Stepwise substitutions in an antibody Fv against an HMA domain-containing protein

The target is an HMA domain-containing protein from Ricinus communis.

Target sequence: MDKVTLHIDGMACGGCAATVQKVLSGIEGVADAQVSHQTASAEITYDASKVQPATLASAVTQAGYPAK

Starting Fv, with heavy (H:) and light (L:) chains each numbered sequentially: VH: EVQLVESGPALVKPTQTLTLTCSFSGFSLSTSGVAASWIRQPPGKALEWLALILKLVDVQYITYSSSLKTRLTISKDTSKSQVVLTMTNMDPVDTATYYCARGTQLDGIRFNDLDLWGRGTLVTVSS VL: QPVLTQPPSASGTPGQRVTISCSGSSSNIGSNDVSWYQQVPGTAPKLLIYGNDERLSGVPDRFSGSKSATSASLAISGLQSEDEADYYCAADEDSKGFILVFGGGTKLTVL

The predicted pose of the binder on its target:
Amino acid sequence: MDKVTLHIDGMACGGCAATVQKVLSGIEGVADAQVSHQTASAEITYDASKVQPATLASAVTQAGYPAK
Amino acid sequence: EVQLVESGPALVKPTQTLTLTCSFSGFSLSTSGVAASWIRQPPGKALEWLALILKLVDVQYITYSSSLKTRLTISKDTSKSQVVLTMTNMDPVDTATYYCARGTQLDGIRFNDLDLWGRGTLVTVSS
Amino acid sequence: QPVLTQPPSASGTPGQRVTISCSGSSSNIGSNDVSWYQQVPGTAPKLLIYGNDERLSGVPDRFSGSKSATSASLAISGLQSEDEADYYCAADEDSKGFILVFGGGTKLTVL
């Protein structure tokens, strides 16, 4: 399993972090996602054969939270 | 301006499969991160959420009410700007007004914050 | 499966303040923001409050929301006759998916 940290803008509160958590957790190949609005980041453990960091960042950005 | 219109049969016999269509106007479903949801309301009773479909770039999310999951299928026809709900084995207790609604990411609003609703369509299940 | 609990009815006179409660669990309200919907009889519901306490554009400021732990509250101050409607709270059921649950609804009568 590989790990990546995304920088994520626009998470003003814990509820925004919850949305980003759901977006990341629902992607095939993501084993774990820890999202923090305090640090404006997500730490993601993923299977590189199933998903790449660019896809993770794109999904979060499309959800309204500019990432990476 | 975005509008949602539900369409489908007004009357369904018990055991039949209900197919409902939600038509979006004012934008294309293929180019935006818009969640579509179905909700029903039996006459004089509470709202019940049924299903959501959301597509973000190369990722699609589909979720269902846990109590109805085995009877529901939601799909998206981007060529027609439509979302379709299928519900199998209809019963008189499924008589309700069926709504489609959208959720879209705005500052603080979530995909399950339903900021636009159709007018609803009454489906009666009776012999 | 967890259900959001609301009182079935509430009432007030014009000018008064009325509150409507919504009780949930750690998996829904405890982990997710609450939204509130107004449904005037014969019409589709409309979103009033999202993010626990944020009013949707066009919603009068006499509507306010709050959340504490696993419970939420909608307050309507300066009650008016047009506020007579059904009110529903809603929240996602889980922190990892897009599953929505509604409360049972509260019928507000303006006396």

All structures and binding effects here are computed, and only experiments could confirm them.

1. We begin with L:K96→R and L:G97→Y in CDR-L3, and the design ranks lower. The arginine, like the lysine, only grazes target K22 and S25, while the tyrosine reaches target G26. Across the interface, H:R110 loses its hydrogen bond to the backbone of G15, which may outweigh that gain. The start remains our working design.

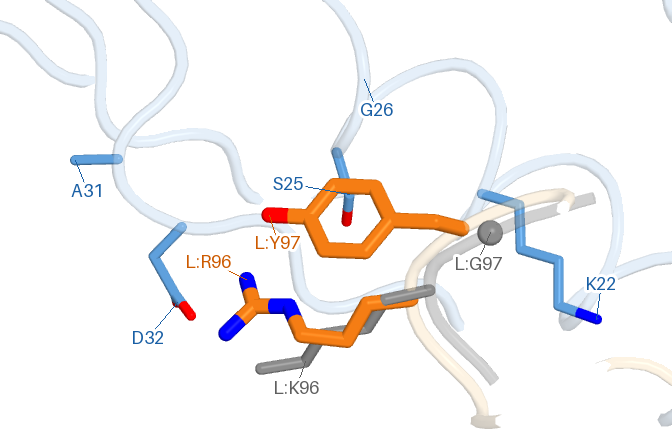
L:K96→R and L:G97→Y near K22, S25 and G26, with old side chains gray, new ones orange and target residues blue. Each close-up shows one of several predicted models, with close polar atoms joined by dashes; the text counts only contacts that most of the models share.

2. With H:L56→Y and H:Q105→W, predicted binding is much weaker. The leucine rests against target Q62, and the glutamine lies against A63 and hydrogen-bonds to Y65. The variant cannot be placed reliably, so crowding by the larger rings is only a guess. We keep neither.

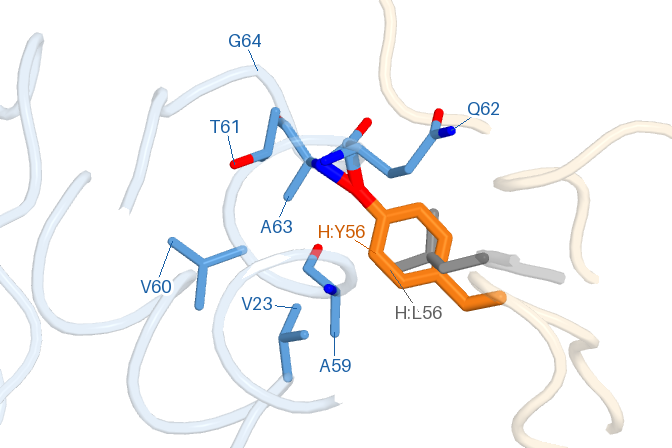
H:L56→Y beside target A59, Q62 and A63.

3. Next come L:D92→S and L:G97→M, and predicted affinity falls sharply. The aspartate in CDR-L3 forms a salt bridge with target K22, whereas the short, neutral serine loses touch with it. Methionine does lean on K22, but it cannot supply the missing negative charge, and the Fv settles differently. The working design stands.

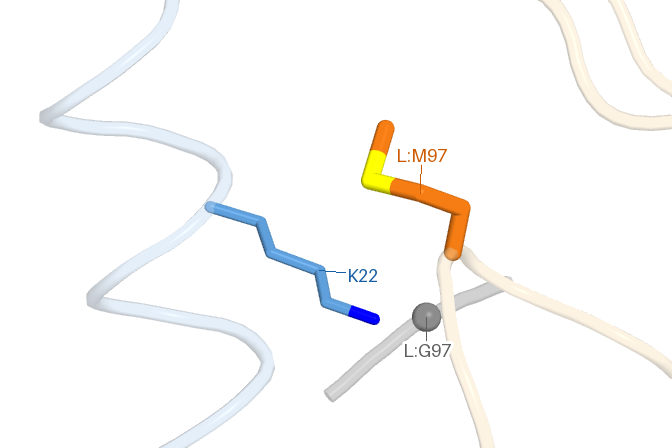
L:G97→M at target K22, with the old binder laid onto the new pose.

4. The pair L:D92→I and L:S95→K ranks lower. Isoleucine gives up the salt bridge, and the new lysine merely brushes target K22. As the Fv moves, H:Q105 also lets go of Y65. Removing an acid and adding a base beside a target lysine is plausibly unfavorable, and we drop both.

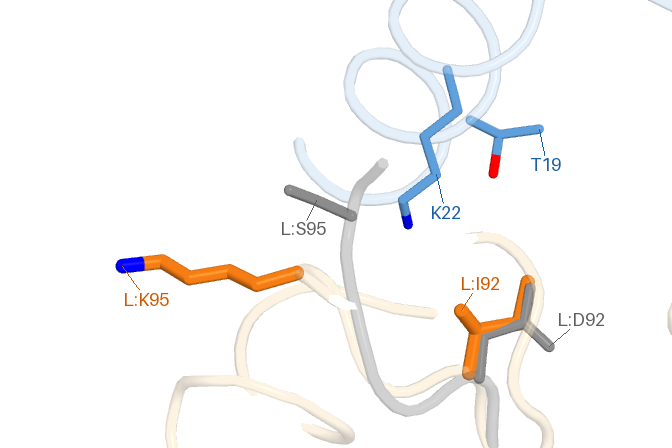
L:D92→I and L:S95→K near target T19 and K22, with the old binder laid onto the new pose.

5. Combining H:L56→F, H:Y61→I and L:D92→S makes predicted binding far weaker. This step alters the contact with target Q62, removes the hydroxyl that bonds to the V23 backbone, and takes away the charge partner of K22. No dependable complex emerges, so we cannot apportion the blame, and we retain nothing.

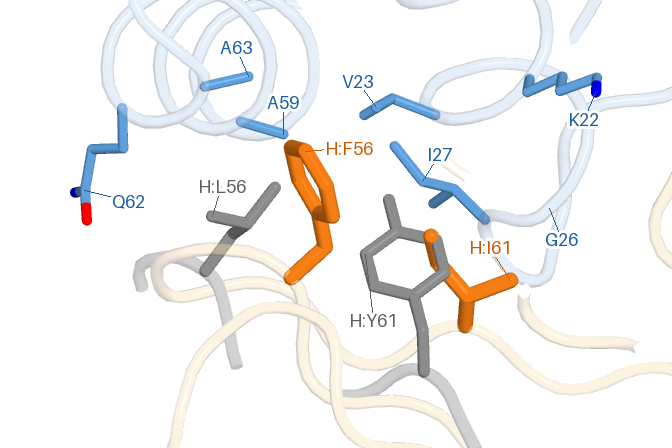
H:L56→F and H:Y61→I among target V23, G26, I27 and Q62.

6. Predicted affinity falls with H:V57→F, H:Y61→I and L:D92→T. The phenylalanine adds contact with target S58 and a backbone hydrogen bond to Q62. Isoleucine covers V23, G26 and I27 without the tyrosine's hydrogen bond, and threonine meets K22 without a salt bridge. The Fv repositions, losing bonds to Y65 and G15 too. Added packing apparently fails to repay the polar losses, so we stay with the start.

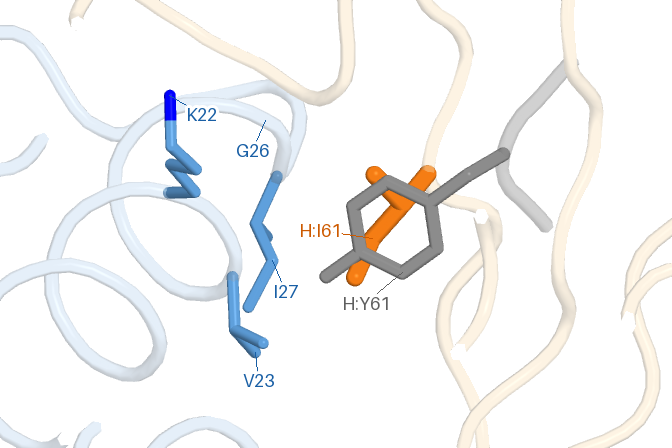
H:Y61→I against target V23, G26 and I27.

7. For H:Q105→D with L:S31→R, predicted binding is weaker. Aspartate is shorter than glutamine and only skims target A63 and G64, leaving Y65 without this CDR-H3 partner. The arginine in CDR-L1 finds no lasting contact, where serine grazed A18. Lost reach at H:105 is a likely cause, and both are discarded.

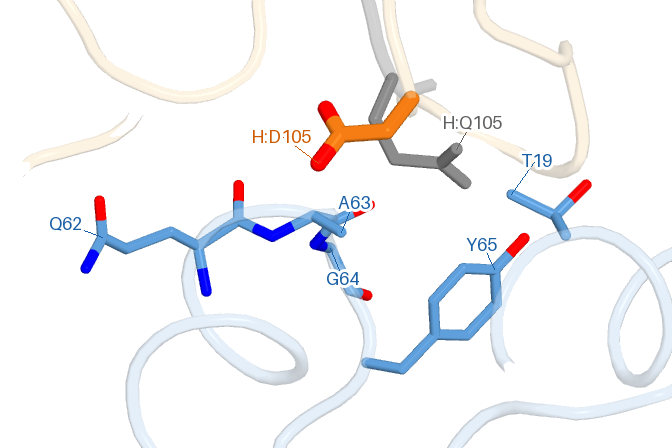
H:Q105→D near target A63, G64 and Y65.

8. Three CDR-L3 substitutions, L:D92→E, L:S95→T and L:F98→N, rank far lower, with no trustworthy binding arrangement. Glutamate keeps the charge but lengthens the side chain facing target K22. Asparagine puts a small polar group where a ring covered K22 and V23. Either could disrupt the site, and the working design is unchanged.

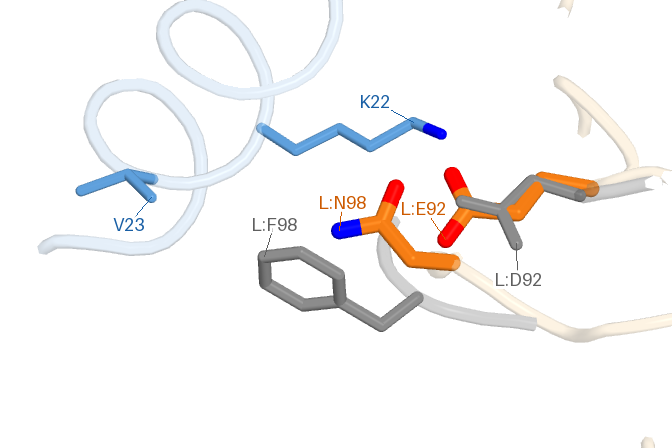
L:D92→E and L:F98→N at target K22 and V23, with the variant laid onto the earlier pose.

9. Now we take L:S31→L, L:E54→K and L:S95→R, and predicted affinity rises. Where serine hardly reached the target helix, arginine lies along A18, Q21 and K22 and hydrogen-bonds to Q21. The other two new residues make no persistent contact, so the arginine is the likeliest contributor, though it is not tested alone. All three enter the working design.

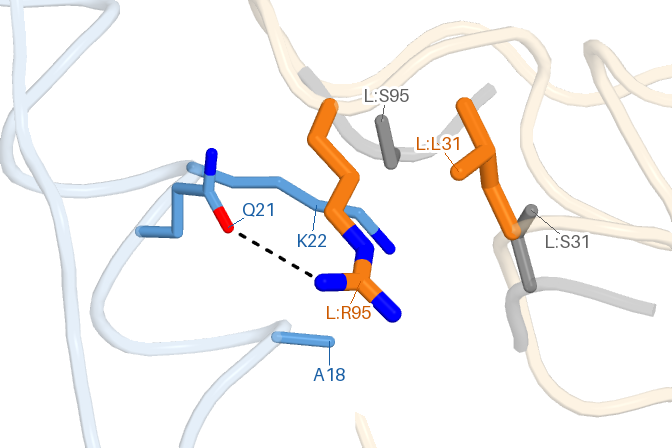
L:S95→R and L:S31→L near target A18, Q21 and K22.

10. H:D58→L together with L:F98→I ranks much lower. Leucine in CDR-H2 makes firmer contact with target T55, but isoleucine keeps only K22 and leaves V23 behind. H:V59 also loses I27, and L:R95 loses its bond to Q21. The smaller side chain at L:98 may undermine the surrounding packing, and we pass over this pair.

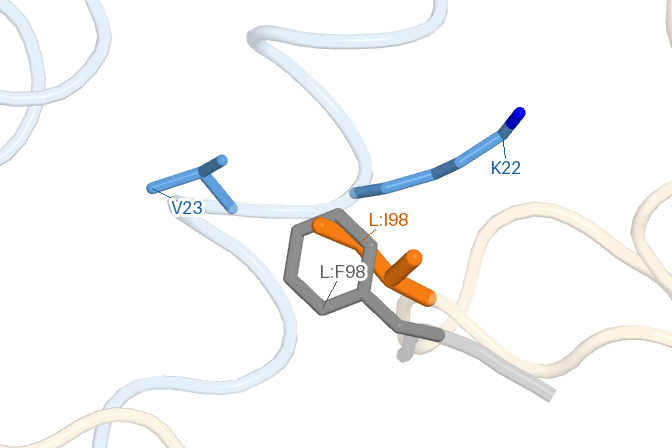
L:F98→I beside target K22 and V23.

11. With H:V59→R and L:D92→N, predicted affinity drops steeply and the Fv's placement becomes uncertain. A long, charged side chain replaces the valine against hydrophobic target I27, and a neutral amide replaces the acid at K22. Both are plausible mismatches, and neither goes forward.

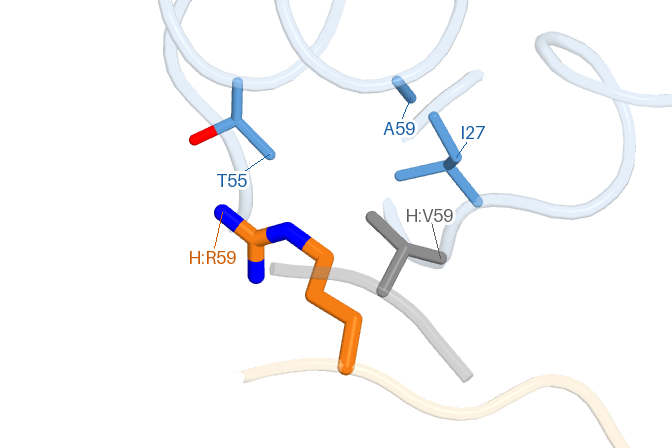
H:V59→R near target I27, T55 and A59, with the variant laid onto the earlier pose.

12. We turn to H:K55→I and H:Q105→R, for which predicted binding is stronger. H:55 stays clear of the target either way. Arginine trades the glutamine's Y65 hydrogen bond and A63 contact for packing along G64 and Y65. CDR-H2 adjusts too: H:V57 bonds through its backbone to Q62, H:V59 reaches T55, and H:Y61 switches its backbone partner from V23 to K22. The gain may be spread across these changes, and we adopt both substitutions.

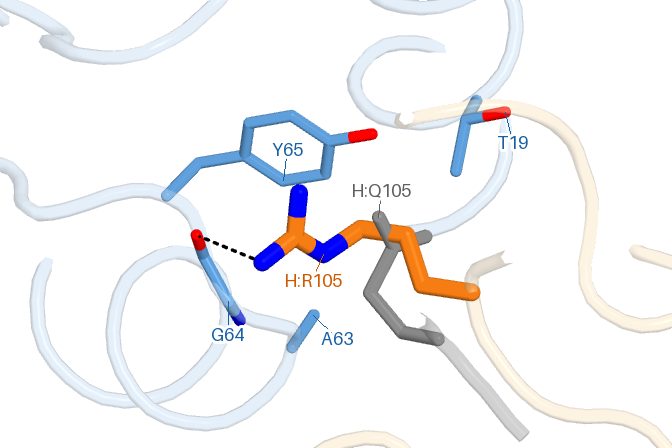
H:Q105→R beside target A63, G64 and Y65.

13. The step H:R110→E plus L:F98→L ranks far lower and yields no credible complex. By now the CDR-H3 arginine only brushes target T19, while the phenylalanine spans T19, K22 and V23. Losing the ring seems the more direct injury, although the charge reversal may also matter. We keep the working design.

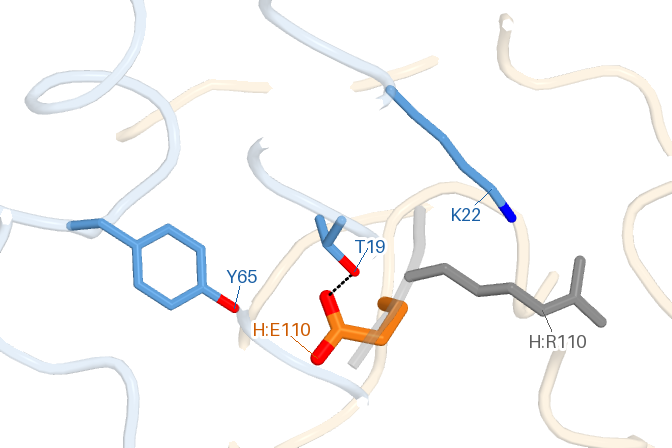
H:R110→E near target T19, K22 and Y65.

14. Predicted binding is much weaker with H:L56→S, L:G97→T and L:F98→E. Polar groups replace both the leucine against target A59 and Q62 and the ring over T19, K22 and V23, while threonine adds bulk near G26. With no reliable model of the complex, lost hydrophobic packing remains an inference. We set all three aside.

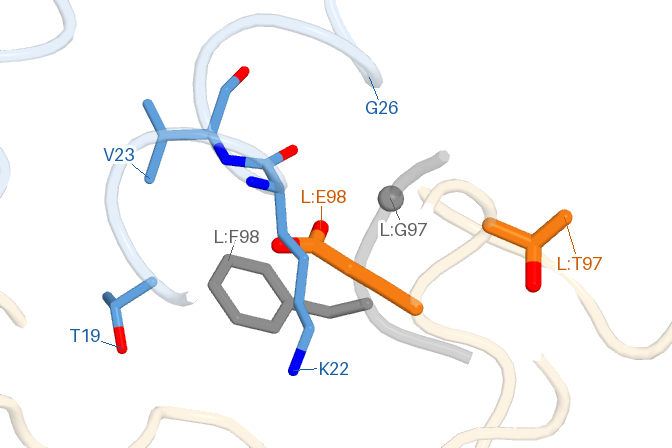
L:F98→E and L:G97→T near target T19, K22, V23 and G26, with the variant laid onto the earlier pose.

15. When we try H:Y61→I with H:R105→Y, predicted affinity falls. Isoleucine preserves the contacts with target V23, G26 and I27 but cannot hydrogen-bond to the K22 backbone. The new tyrosine sits on A63 and G64 and misses Y65. Either loss could explain the result, and neither substitution stays.

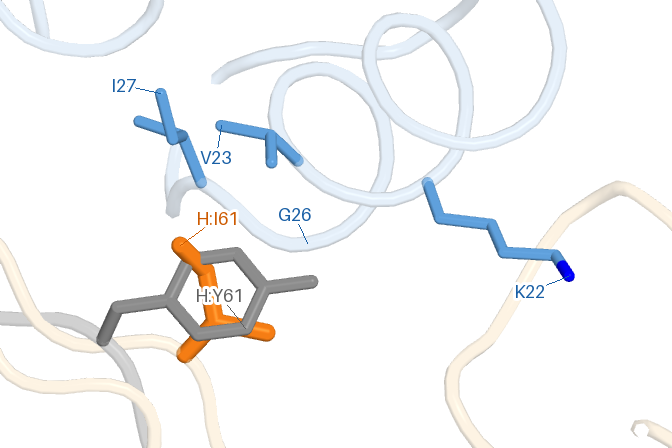
H:Y61→I near target K22, V23, G26 and I27.

16. H:F111→Y and L:R95→N together rank much lower. The CDR-H3 tyrosine gains a hydrogen bond to the backbone of target A63 but gives up the phenylalanine's packing on T19 and A63. Asparagine seems too short to follow the arginine along A18, Q21 and K22. The working design holds.

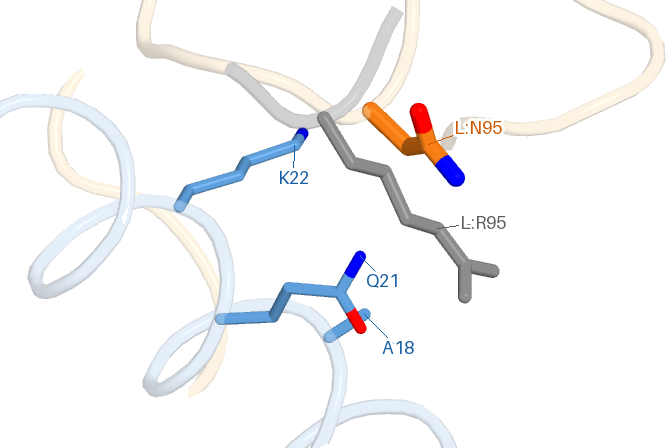
L:R95→N near target A18, Q21 and K22.

17. With H:V57→T and H:F111→I, the design ranks higher. Threonine is about the size of valine and keeps the backbone bond to target Q62, while adding side-chain packing and a further hydrogen bond there. Isoleucine retains A63 but loses T19, so its contacts offer no obvious benefit. The closer hold on Q62 is the more apparent explanation, and we carry both forward.

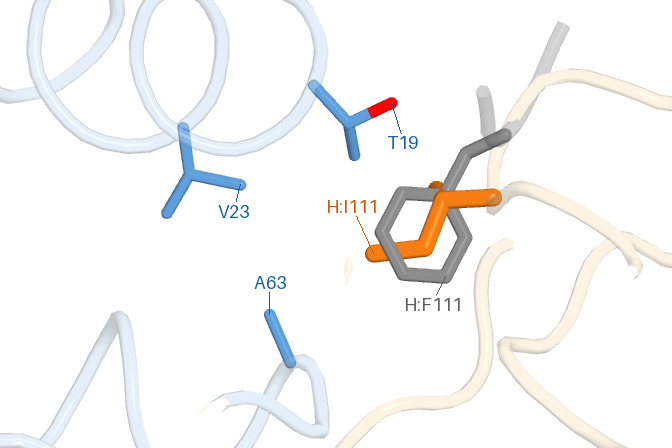
H:F111→I among target T19, V23 and A63.

18. For H:Y61→L and L:F98→Y, predicted affinity falls a long way, and no convincing complex forms. Both original rings touch target V23. Leucine removes the hydroxyl that bonds to the K22 backbone, and tyrosine introduces one into a largely nonpolar contact. We cannot separate the two effects, and we keep neither.

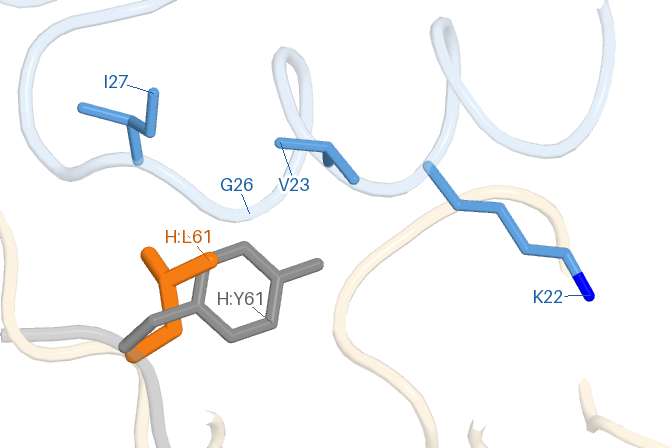
H:Y61→L near target K22, V23, G26 and I27.

The best design is therefore the one from step 17, which ranks far higher than the start and has a confidently predicted interface. It carries H:K55→I, H:V57→T, H:Q105→R, H:F111→I, L:S31→L, L:E54→K and L:S95→R.

Final sequence: VH: EVQLVESGPALVKPTQTLTLTCSFSGFSLSTSGVAASWIRQPPGKALEWLALILILTDVQYITYSSSLKTRLTISKDTSKSQVVLTMTNMDPVDTATYYCARGTRLDGIRINDLDLWGRGTLVTVSS VL: QPVLTQPPSASGTPGQRVTISCSGSSSNIGLNDVSWYQQVPGTAPKLLIYGNDKRLSGVPDRFSGSKSATSASLAISGLQSEDEADYYCAADEDRKGFILVFGGGTKLTVL

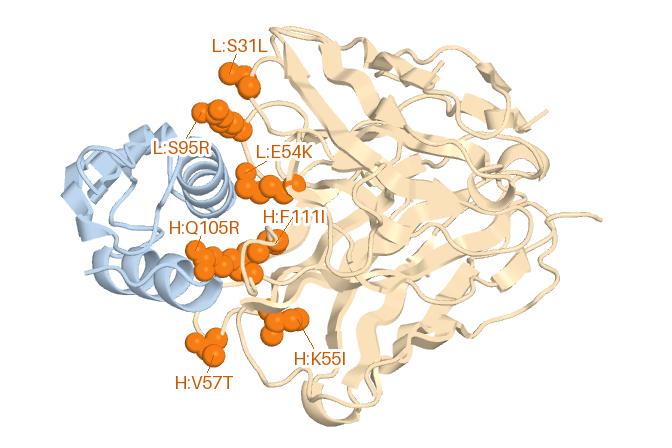
The whole final complex, with the target pale blue, the binder pale orange and side chains that differ from the start as orange spheres.

So what does this target want? Every step changes several residues, so these preferences are inferred. On the helix around target K22, the predictions favor aspartate at L:92 for the salt bridge, with L:N32 adding a hydrogen bond. They favor a long arginine at L:95 reaching A18 and Q21, and phenylalanine at L:98 covering T19, K22 and V23. Tyrosine at H:61 combines packing over V23, G26 and I27 with a bond to the K22 backbone, and valine at H:59 suits I27 and T55.

Around target Q62, they favor leucine at H:56 and small hydroxyl-bearing side chains, H:T57 and H:S32, as hydrogen-bond partners. A63 takes a nonpolar residue at H:111. Arginine at H:105 reaches Y65 and, in the final model, hydrogen-bonds to it and to the G10 backbone.

The predictions argue against replacing L:D92, L:F98, H:Y61 or H:L56, even conservatively, and against enlarging L:G97, since every variant that does so ranks lower. They also disfavor side chains at H:105 that miss Y65, and extra packing bought at the cost of the K22 salt bridge.